# Mutating a minibinder against single-stranded DNA-binding protein

The target was single-stranded DNA-binding protein from Pseudomonadota.

Target sequence: MALTSLIQVLKVNEKRSGSKDGRAWEMQDAECVLLNDDGEMEQVGVLQLPKALMGDAAPVPGIYMGAFALQAGMRDRRINAILTALTPYTRGKAGPAAGASAAPKV

Starting binder: NRERERRRRRERYYRAQIRFYSEEYRFTERMLERYRRRGGDGRRQEEVARRALEIYREILRELRERLRANRQ

Structure prediction before any mutation:
Amino acid sequence: MALTSLIQVLKVNEKRSGSKDGRAWEMQDAECVLLNDDGEMEQVGVLQLPKALMGDAAPVPGIYMGAFALQAGMRDRRINAILTALTPYTRGKAGPAAGASAAPKV
Amino acid sequence: NRERERRRRRERYYRAQIRFYSEEYRFTERMLERYRRRGGDGRRQEEVARRALEIYREILRELRERLRANRQ
């Protein structure tokens, strides 16, 4: 069974970058609400976006089914859930058309 | 001219975003009230809803500032 959860994306934060030990890194996260199976708010958190979902590929605000993989941390060996995909989930009401709005980006 | 057109696009975008987040804010306020009526059974959800409202307020503040700046 896949690890999945309903996630409401509230805001995607600005992507950050830097260097550590001579290696470049980048991070982008999103302010989210974890929803339970009944669609109720269960937890607010910050969700780290995988590289494939950063920058121009970042999700617009909305509700998604999040898919996760378990991964052990390279240095601390702690097992974490890492986001692998976001699939749009419709709650039956239209917001500003996700992805269809006339975004005035440069 | 092209600058005027870009300003109109930005204005429409900011207004649409403000409308969207205002609707989400009001929806979340209604959920907060529902959770409050549950008492102890809804305490976690109440805390989460309050935090979401704070995030929405910050988003709306920034959008309104950008809209004002764009109108200058």

All structures and binding effects here were model predictions, and experiments might show something different.

## The two helices and the target's strands

The first variant changed binder arginine 9 to phenylalanine and isoleucine 55 to leucine. Arg9, in helix 1, had no steady partner, while Ile55, in helix 2, rested against the target's Leu10 and Glu31. Predicted affinity fell, and the model could not place the binder reliably. Leucine branches farther from the backbone than isoleucine and may have fitted less well, though an exposed phenylalanine could also have hurt.

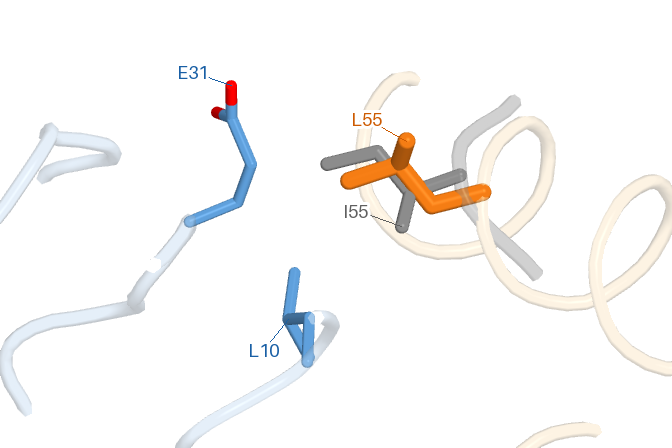
Isoleucine 55 to leucine near Leu10 and Glu31, with the old side chain gray, the new one orange and target residues blue. Each close-up shows one of several predicted models, with close polar atoms joined by dashes; only those that persist from model to model count as bonds in the text.

Next came glutamate 24 to proline and tyrosine 35 to arginine, both in helix 1. Glu24 grazed the target's Gln8, and Tyr35 hydrogen-bonded to the backbone of target Met41. The variant was less likely to bind, by the model, and had no dependable pose. Proline disrupts helices and the tyrosine's bond was at stake, so either could have been responsible.

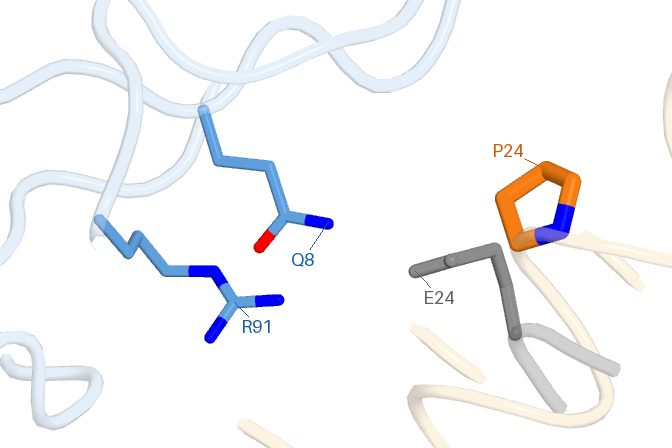
Glutamate 24 to proline, with target Gln8 and Arg91.

Glutamate 24 to leucine was then paired with arginine 51 to glutamine. Besides Glu24's light contact with target Gln8, this affected Arg51 in helix 2, which lay against target Val44. The pair was predicted to diminish binding, and the placement was uncertain. Perhaps glutamine was too short to cover the valine as arginine's long stem had.

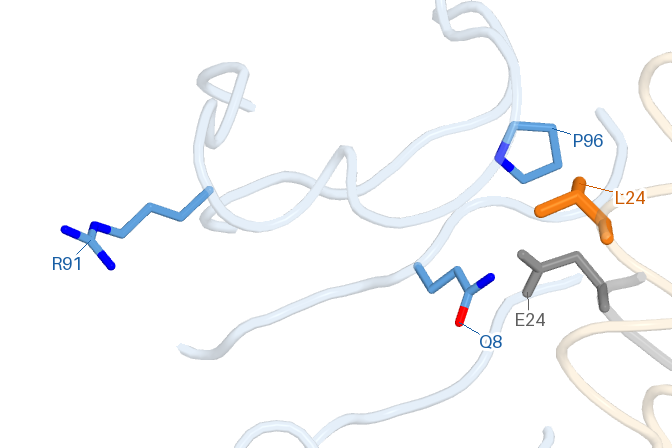
Glutamate 24 to leucine, with target Gln8, Arg91 and Pro96.

Another variant combined alanine 16 to arginine, glycine 39 to arginine and isoleucine 55 to leucine. Only Ile55 had steady partners, the target's Leu10 and Glu31. This was expected to be a weaker binder, with no trustworthy docking. Leu55 had now appeared in two setbacks, but losing a flexible glycine from the binder's connecting loop was also a plausible cause.

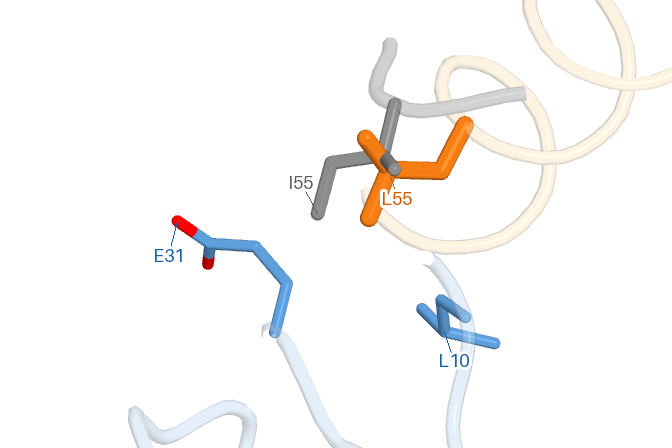
Isoleucine 55 to leucine beside target Leu10 and Glu31.

Glutamine 17 to tryptophan came with valine 48 to tyrosine. Gln17 had no regular contact, whereas Val48 in helix 2 sat among the target's Val33, Met41 and Gln43. Predicted affinity dropped, and the model settled on no clear arrangement. A tyrosine ring may have been too large for that enclosed spot, although the tryptophan added bulk too.

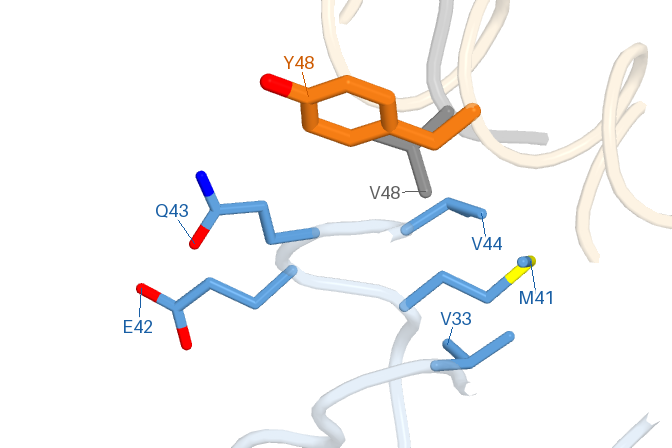
Valine 48 to tyrosine, with target Val33, Met41 and Gln43 among the residues drawn.

Tyrosine 35 to methionine and tyrosine 56 to histidine followed. Tyr35 bonded to the target's Met41 backbone, and Tyr56 bonded to target Gln8 while leaning on Leu10. The model rated binding less likely and gave no firm pose. Both hydroxyl groups were gone, which probably cost hydrogen bonds. The starting design remained the running best.

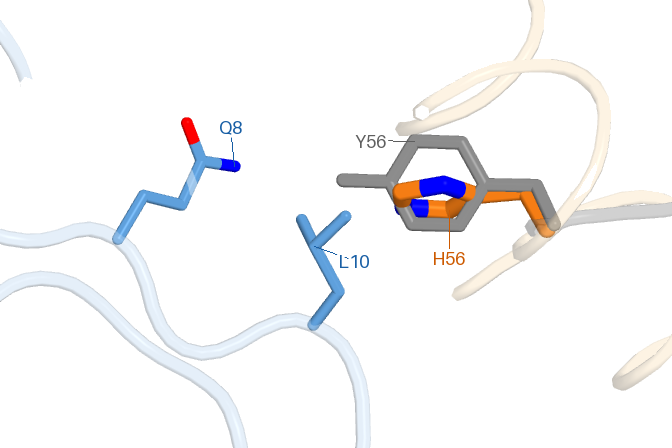
Tyrosine 56 to histidine near target Gln8 and Leu10, with the variant laid onto the earlier design's pose.

## Helix 1 and the target's loops

The next variant changed phenylalanine 20 to tyrosine and methionine 31 to arginine. Phe20 lay against the target's Pro61 and Pro96, and Met31 had no lasting contact. Together they were predicted to boost binding, and both entered the running best.

Tyr20 kept both prolines and added target Gly95. Arg31 hydrogen-bonded to the target's Gly39 backbone and lay along Met41. Elsewhere, binder Gln17 reached target Pro96, and binder Tyr35 bonded to target Glu40. Aromatic rings stack well on proline, and arginine suits a loop offering backbone oxygens and an acidic side chain, so both mutations may have contributed.

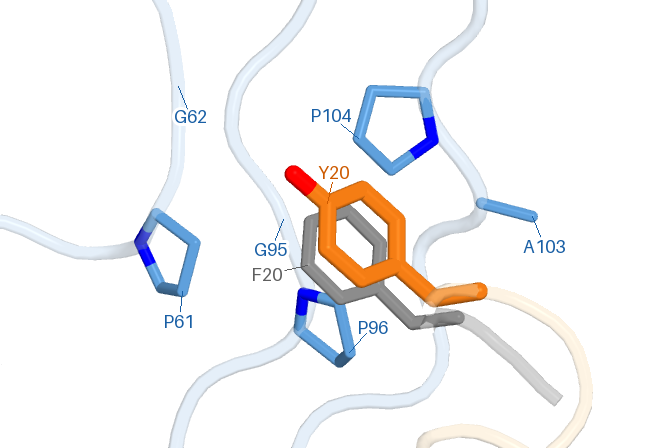
Phenylalanine 20 to tyrosine, with target residues including Pro61, Gly95 and Pro96.

On that background came tyrosine 20 to glutamine, glutamate 23 to glutamine and arginine 44 to glycine. Tyr20 covered target Pro61, Gly95 and Pro96, Glu23 had no steady partner, and Arg44 brushed target Glu42 and Gln43. Predicted affinity fell sharply, leaving no credible pose. Losing the ring was a likely cause, and glycine may also have loosened helix 2.

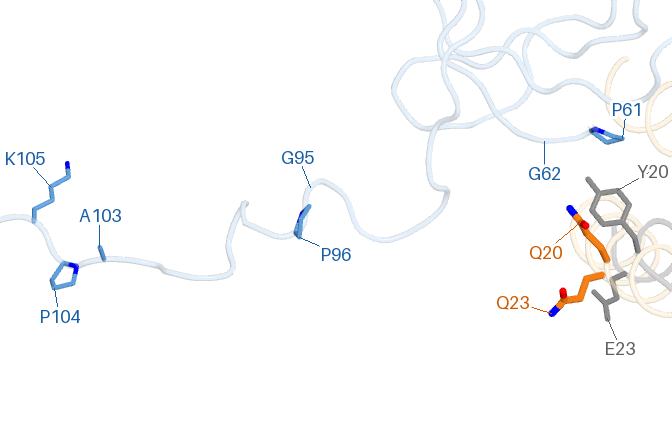
Tyrosine 20 to glutamine and glutamate 23 to glutamine, with target residues including Pro61, Gly95 and Pro96.

Tyrosine 21 to tryptophan was tried with glutamate 23 to aspartate. Tyr21 hydrogen-bonded to the target's Leu10 backbone and touched Pro61, while Glu23 was free. The result was expected to be a much weaker binder and could not be positioned with confidence. Tryptophan is larger and lacks the hydroxyl, so it probably could not reproduce the backbone bond.

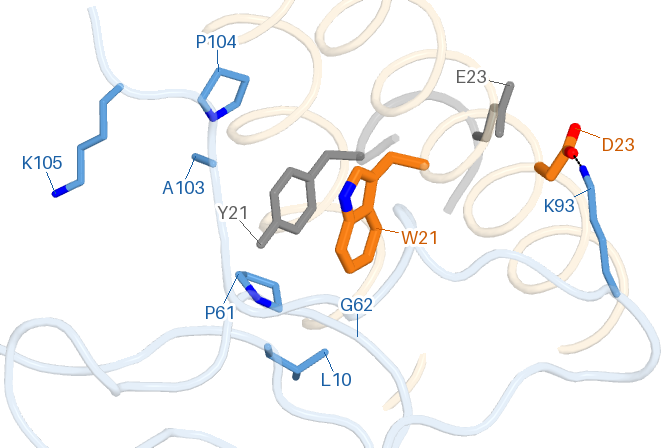
Tyrosine 21 to tryptophan and glutamate 23 to aspartate, with target residues including Leu10, Pro61 and Lys93.

Then came tyrosine 35 to histidine, arginine 51 to histidine and glutamate 62 to lysine. Tyr35 touched and bonded to both target Glu40 and Met41, Arg51 covered target Val44, and Glu62 skimmed target Lys11. By the model, this variant was far less likely to bind, and its pose was unresolved. The shorter histidines may have fallen short of their partners, and Lys62 may have repelled the target's lysine.

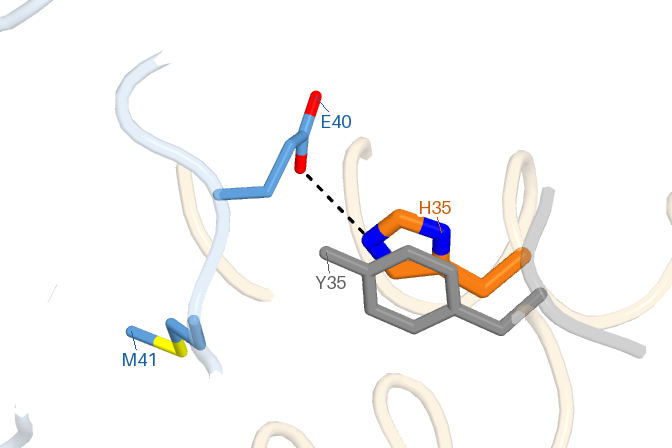
Tyrosine 35 to histidine beside target Glu40 and Met41.

## Helix 2 and the surface around Met41

Arginine 44 to leucine, arginine 51 to tyrosine and glutamate 62 to alanine came together. Arg51 rested on target Val44, while Arg44 only grazed target Glu42 and Gln43, and Glu62 grazed target Lys11. Predicted affinity declined.

Leu44 and Ala62 found no partners, but Tyr51 touched target Leu10 and Val44 and bonded to Glu31. Binder Gln45 and Ala52 also gained contacts. However, binder Tyr21 lost its bond to the target's Leu10 backbone, which may have outweighed those additions.

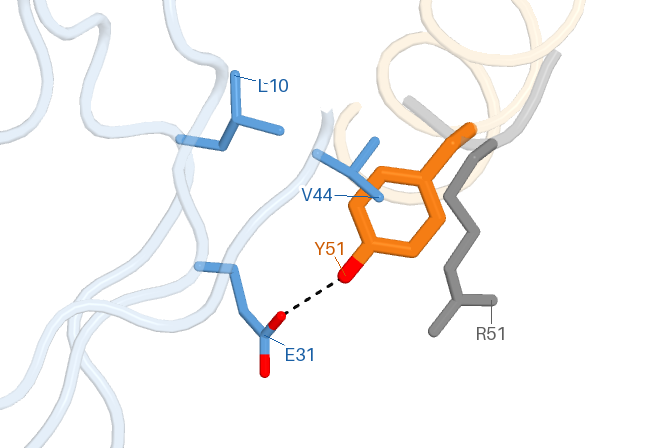
Arginine 51 to tyrosine, with target Leu10, Glu31 and Val44.

The following variant carried valine 48 to alanine and arginine 66 to lysine. Val48 touched the target's Val33, Met41 and Gln43, and Arg66 had no steady contact. It was expected to be a much stronger binder and became the running best.

Ala48 retained only target Gln43, and Lys66 remained free. Meanwhile binder Thr28 met target Met41, and binder Arg31 formed a salt bridge with target Glu40. The smaller side chain probably let the helices settle better against the target, consistent with the earlier setback involving Tyr48, although neither mutation was tested alone.

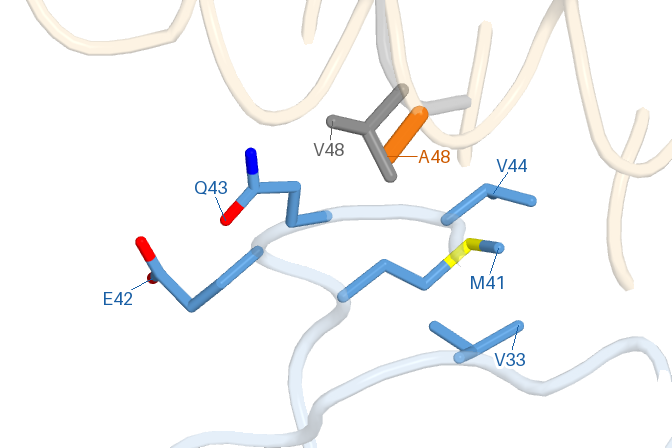
Valine 48 to alanine, with target residues including Val33, Met41 and Gln43.

Arginine 9 to leucine was combined with glutamate 47 to arginine. Arg9 brushed target Pro104, and Glu47 had no regular partner. Predicted affinity hardly moved, so the running best stayed. Neither new residue engaged the target, suggesting peripheral positions. Binder Tyr35 gained contact with target Glu40, while binder Tyr21 lost target Pro61.

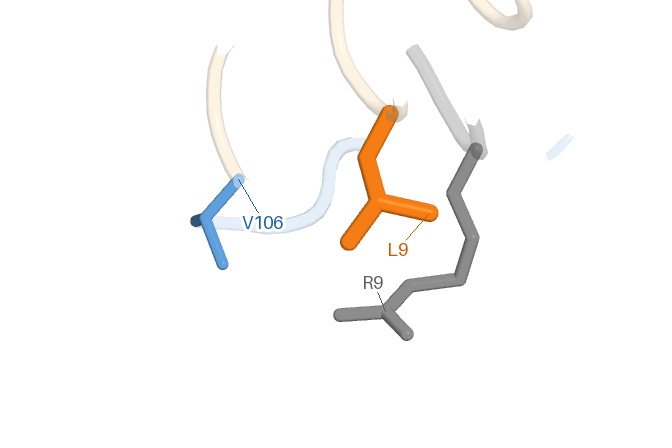
Arginine 9 to leucine, with target Val106.

Next were glutamine 17 to asparagine, alanine 52 to valine and glutamate 58 to arginine. Ala52 lightly touched target Leu10, Met41 and Val44, and the other two had no steady contacts. The model found this variant more likely to bind, and all three mutations were carried forward.

Val52 nestled against target Leu10 and Met41, Arg58 formed a salt bridge with target Glu31, and Asn17 just reached target Pro96. Binder Tyr35 and Arg38 gained contacts with target Glu40, although binder Tyr21, Glu24 and Thr28 lost theirs with target Pro61, Gln8 and Met41, respectively. Filling a hydrophobic gap and reversing a charge near a target glutamate were both plausible gains.

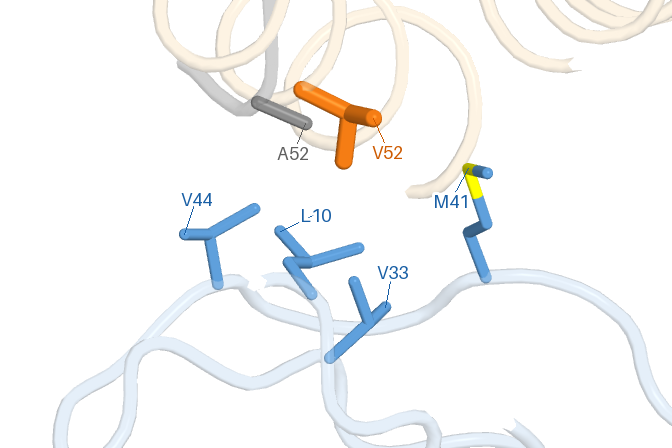
Alanine 52 to valine among target Leu10, Val33, Met41 and Val44.

## Charged partners and the target's tail

One variant changed tyrosine 13 to arginine, glutamate 23 to aspartate and arginine 44 to glutamate. In the running best, Tyr13 lay on target Gly99 and Ala100, Glu23 paired with target Lys93, and Arg44 paired with target Glu42. Predicted binding was about the same, and the mutations were not kept.

The pose shifted. Arg13 met target Val106, Asp23 lost the salt bridge, and Glu44 sat near the like-charged target Glu42. Binder Asn17 reached target Pro104, and binder Tyr20 traded target Pro96 for Ala103. These new tail contacts may have compensated, or the two salt bridges mattered little.

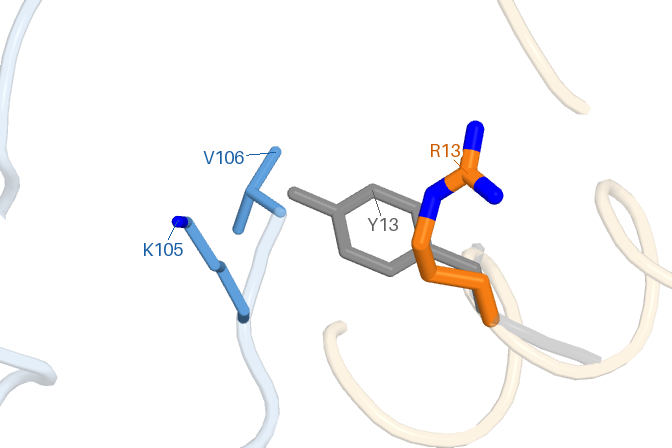
Tyrosine 13 to arginine near target Lys105 and Val106, with the old binder laid onto the new pose.

Isoleucine 55 to phenylalanine came with arginine 58 to threonine. Ile55 touched target Leu10, and Arg58 paired with target Glu31. The combination was predicted to diminish binding. Phe55 spread across target Leu10, Lys11 and Glu31, but Thr58 made no steady contact and binder Arg51 left target Val44. The broader ring apparently did not make up for those losses.

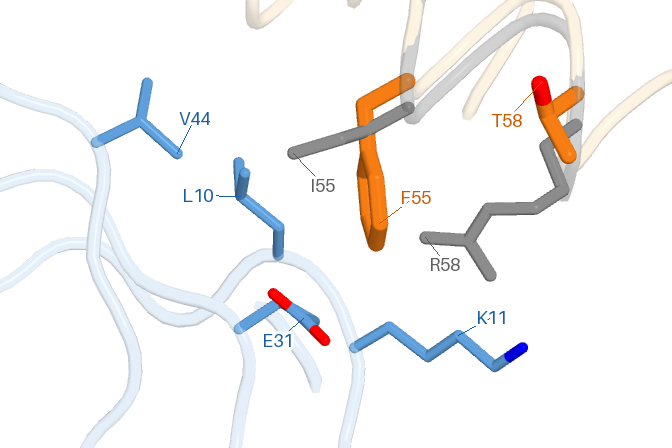
Isoleucine 55 to phenylalanine and arginine 58 to threonine, with target Leu10, Lys11, Glu31 and Val44.

Tyrosine 35 to aspartate was paired with arginine 58 to methionine. Tyr35 bonded to the target's Glu40 and Met41 backbone, and Arg58 bridged to target Glu31. The model expected a weaker binder. Asp35 put a negative charge beside target Glu40, binder Arg38 lost its salt bridge there, and Met58 found no partner. Poorer charge matching at both sites was the likely reason.

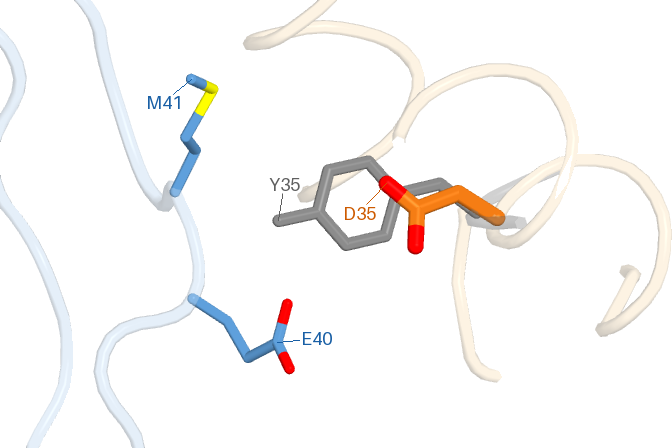
Tyrosine 35 to aspartate beside target Glu40 and Met41.

Arginine 12 to histidine, tyrosine 20 to tryptophan and lysine 66 to arginine were then combined. Only Tyr20 had steady contacts, with target Pro61, Gly95 and Pro96. Predicted affinity was essentially unchanged, and the running best stood.

Trp20 kept those contacts and added a hydrogen bond to the target's Ala94 backbone, suggesting room for a larger ring without clear benefit. His12 stayed free, and Arg66 grazed target Glu14. The apparently harmless return of Arg66 also pointed to Ala48 as the source of the earlier large gain.

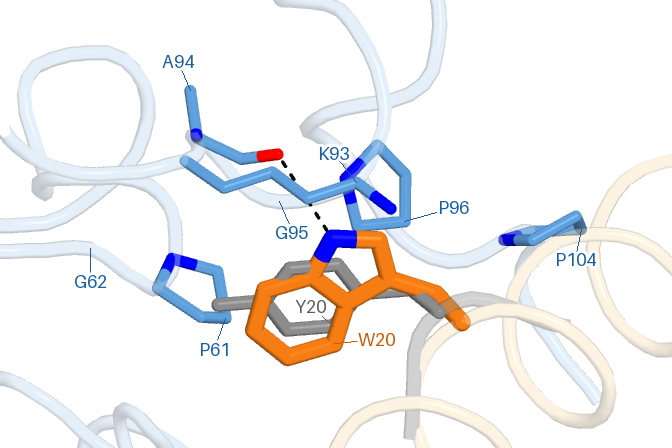
Tyrosine 20 to tryptophan, with target residues including Pro61, Ala94, Gly95 and Pro96.

## What the target wanted

The best design overall carried Asn17, Tyr20, Arg31, Ala48, Val52, Arg58 and Lys66. It was expected to be a much stronger binder than the start, with a confidently modelled interface.

Final binder: NRERERRRRRERYYRANIRYYSEEYRFTERRLERYRRRGGDGRRQEEAARRVLEIYRRILRELREKLRANRQ

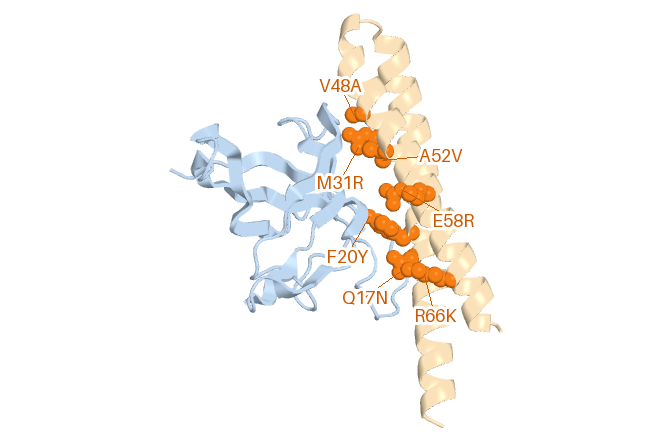
The whole final complex, with the target pale blue, the binder pale orange and side chains that differ from the start as orange spheres.

Mutations always came in groups, so preferences at single positions remained inferences. On helix 1, the predictions favored an aromatic ring at 20 against the target's prolines, and tyrosines at 21 and 35 for hydrogen bonds to the target's Leu10 and Met41 backbone. They also favored arginines at 31 and 38 beside target Glu40.

On helix 2, they favored a small alanine at 48, with Val52, Ile55 and Tyr56 forming a hydrophobic patch over target Leu10. Arginine suited position 51, over target Val44, and position 58, opposite target Glu31. Binder positions 9, 12, 47 and 66 looked comparatively tolerant.

The predictions argued against bulk at 48, an acidic residue at 35 and the loss of the ring at 20. They also discouraged proline or glycine within the helices, and giving up backbone hydrogen bonds or the salt bridge to target Glu31 merely to add contacts elsewhere.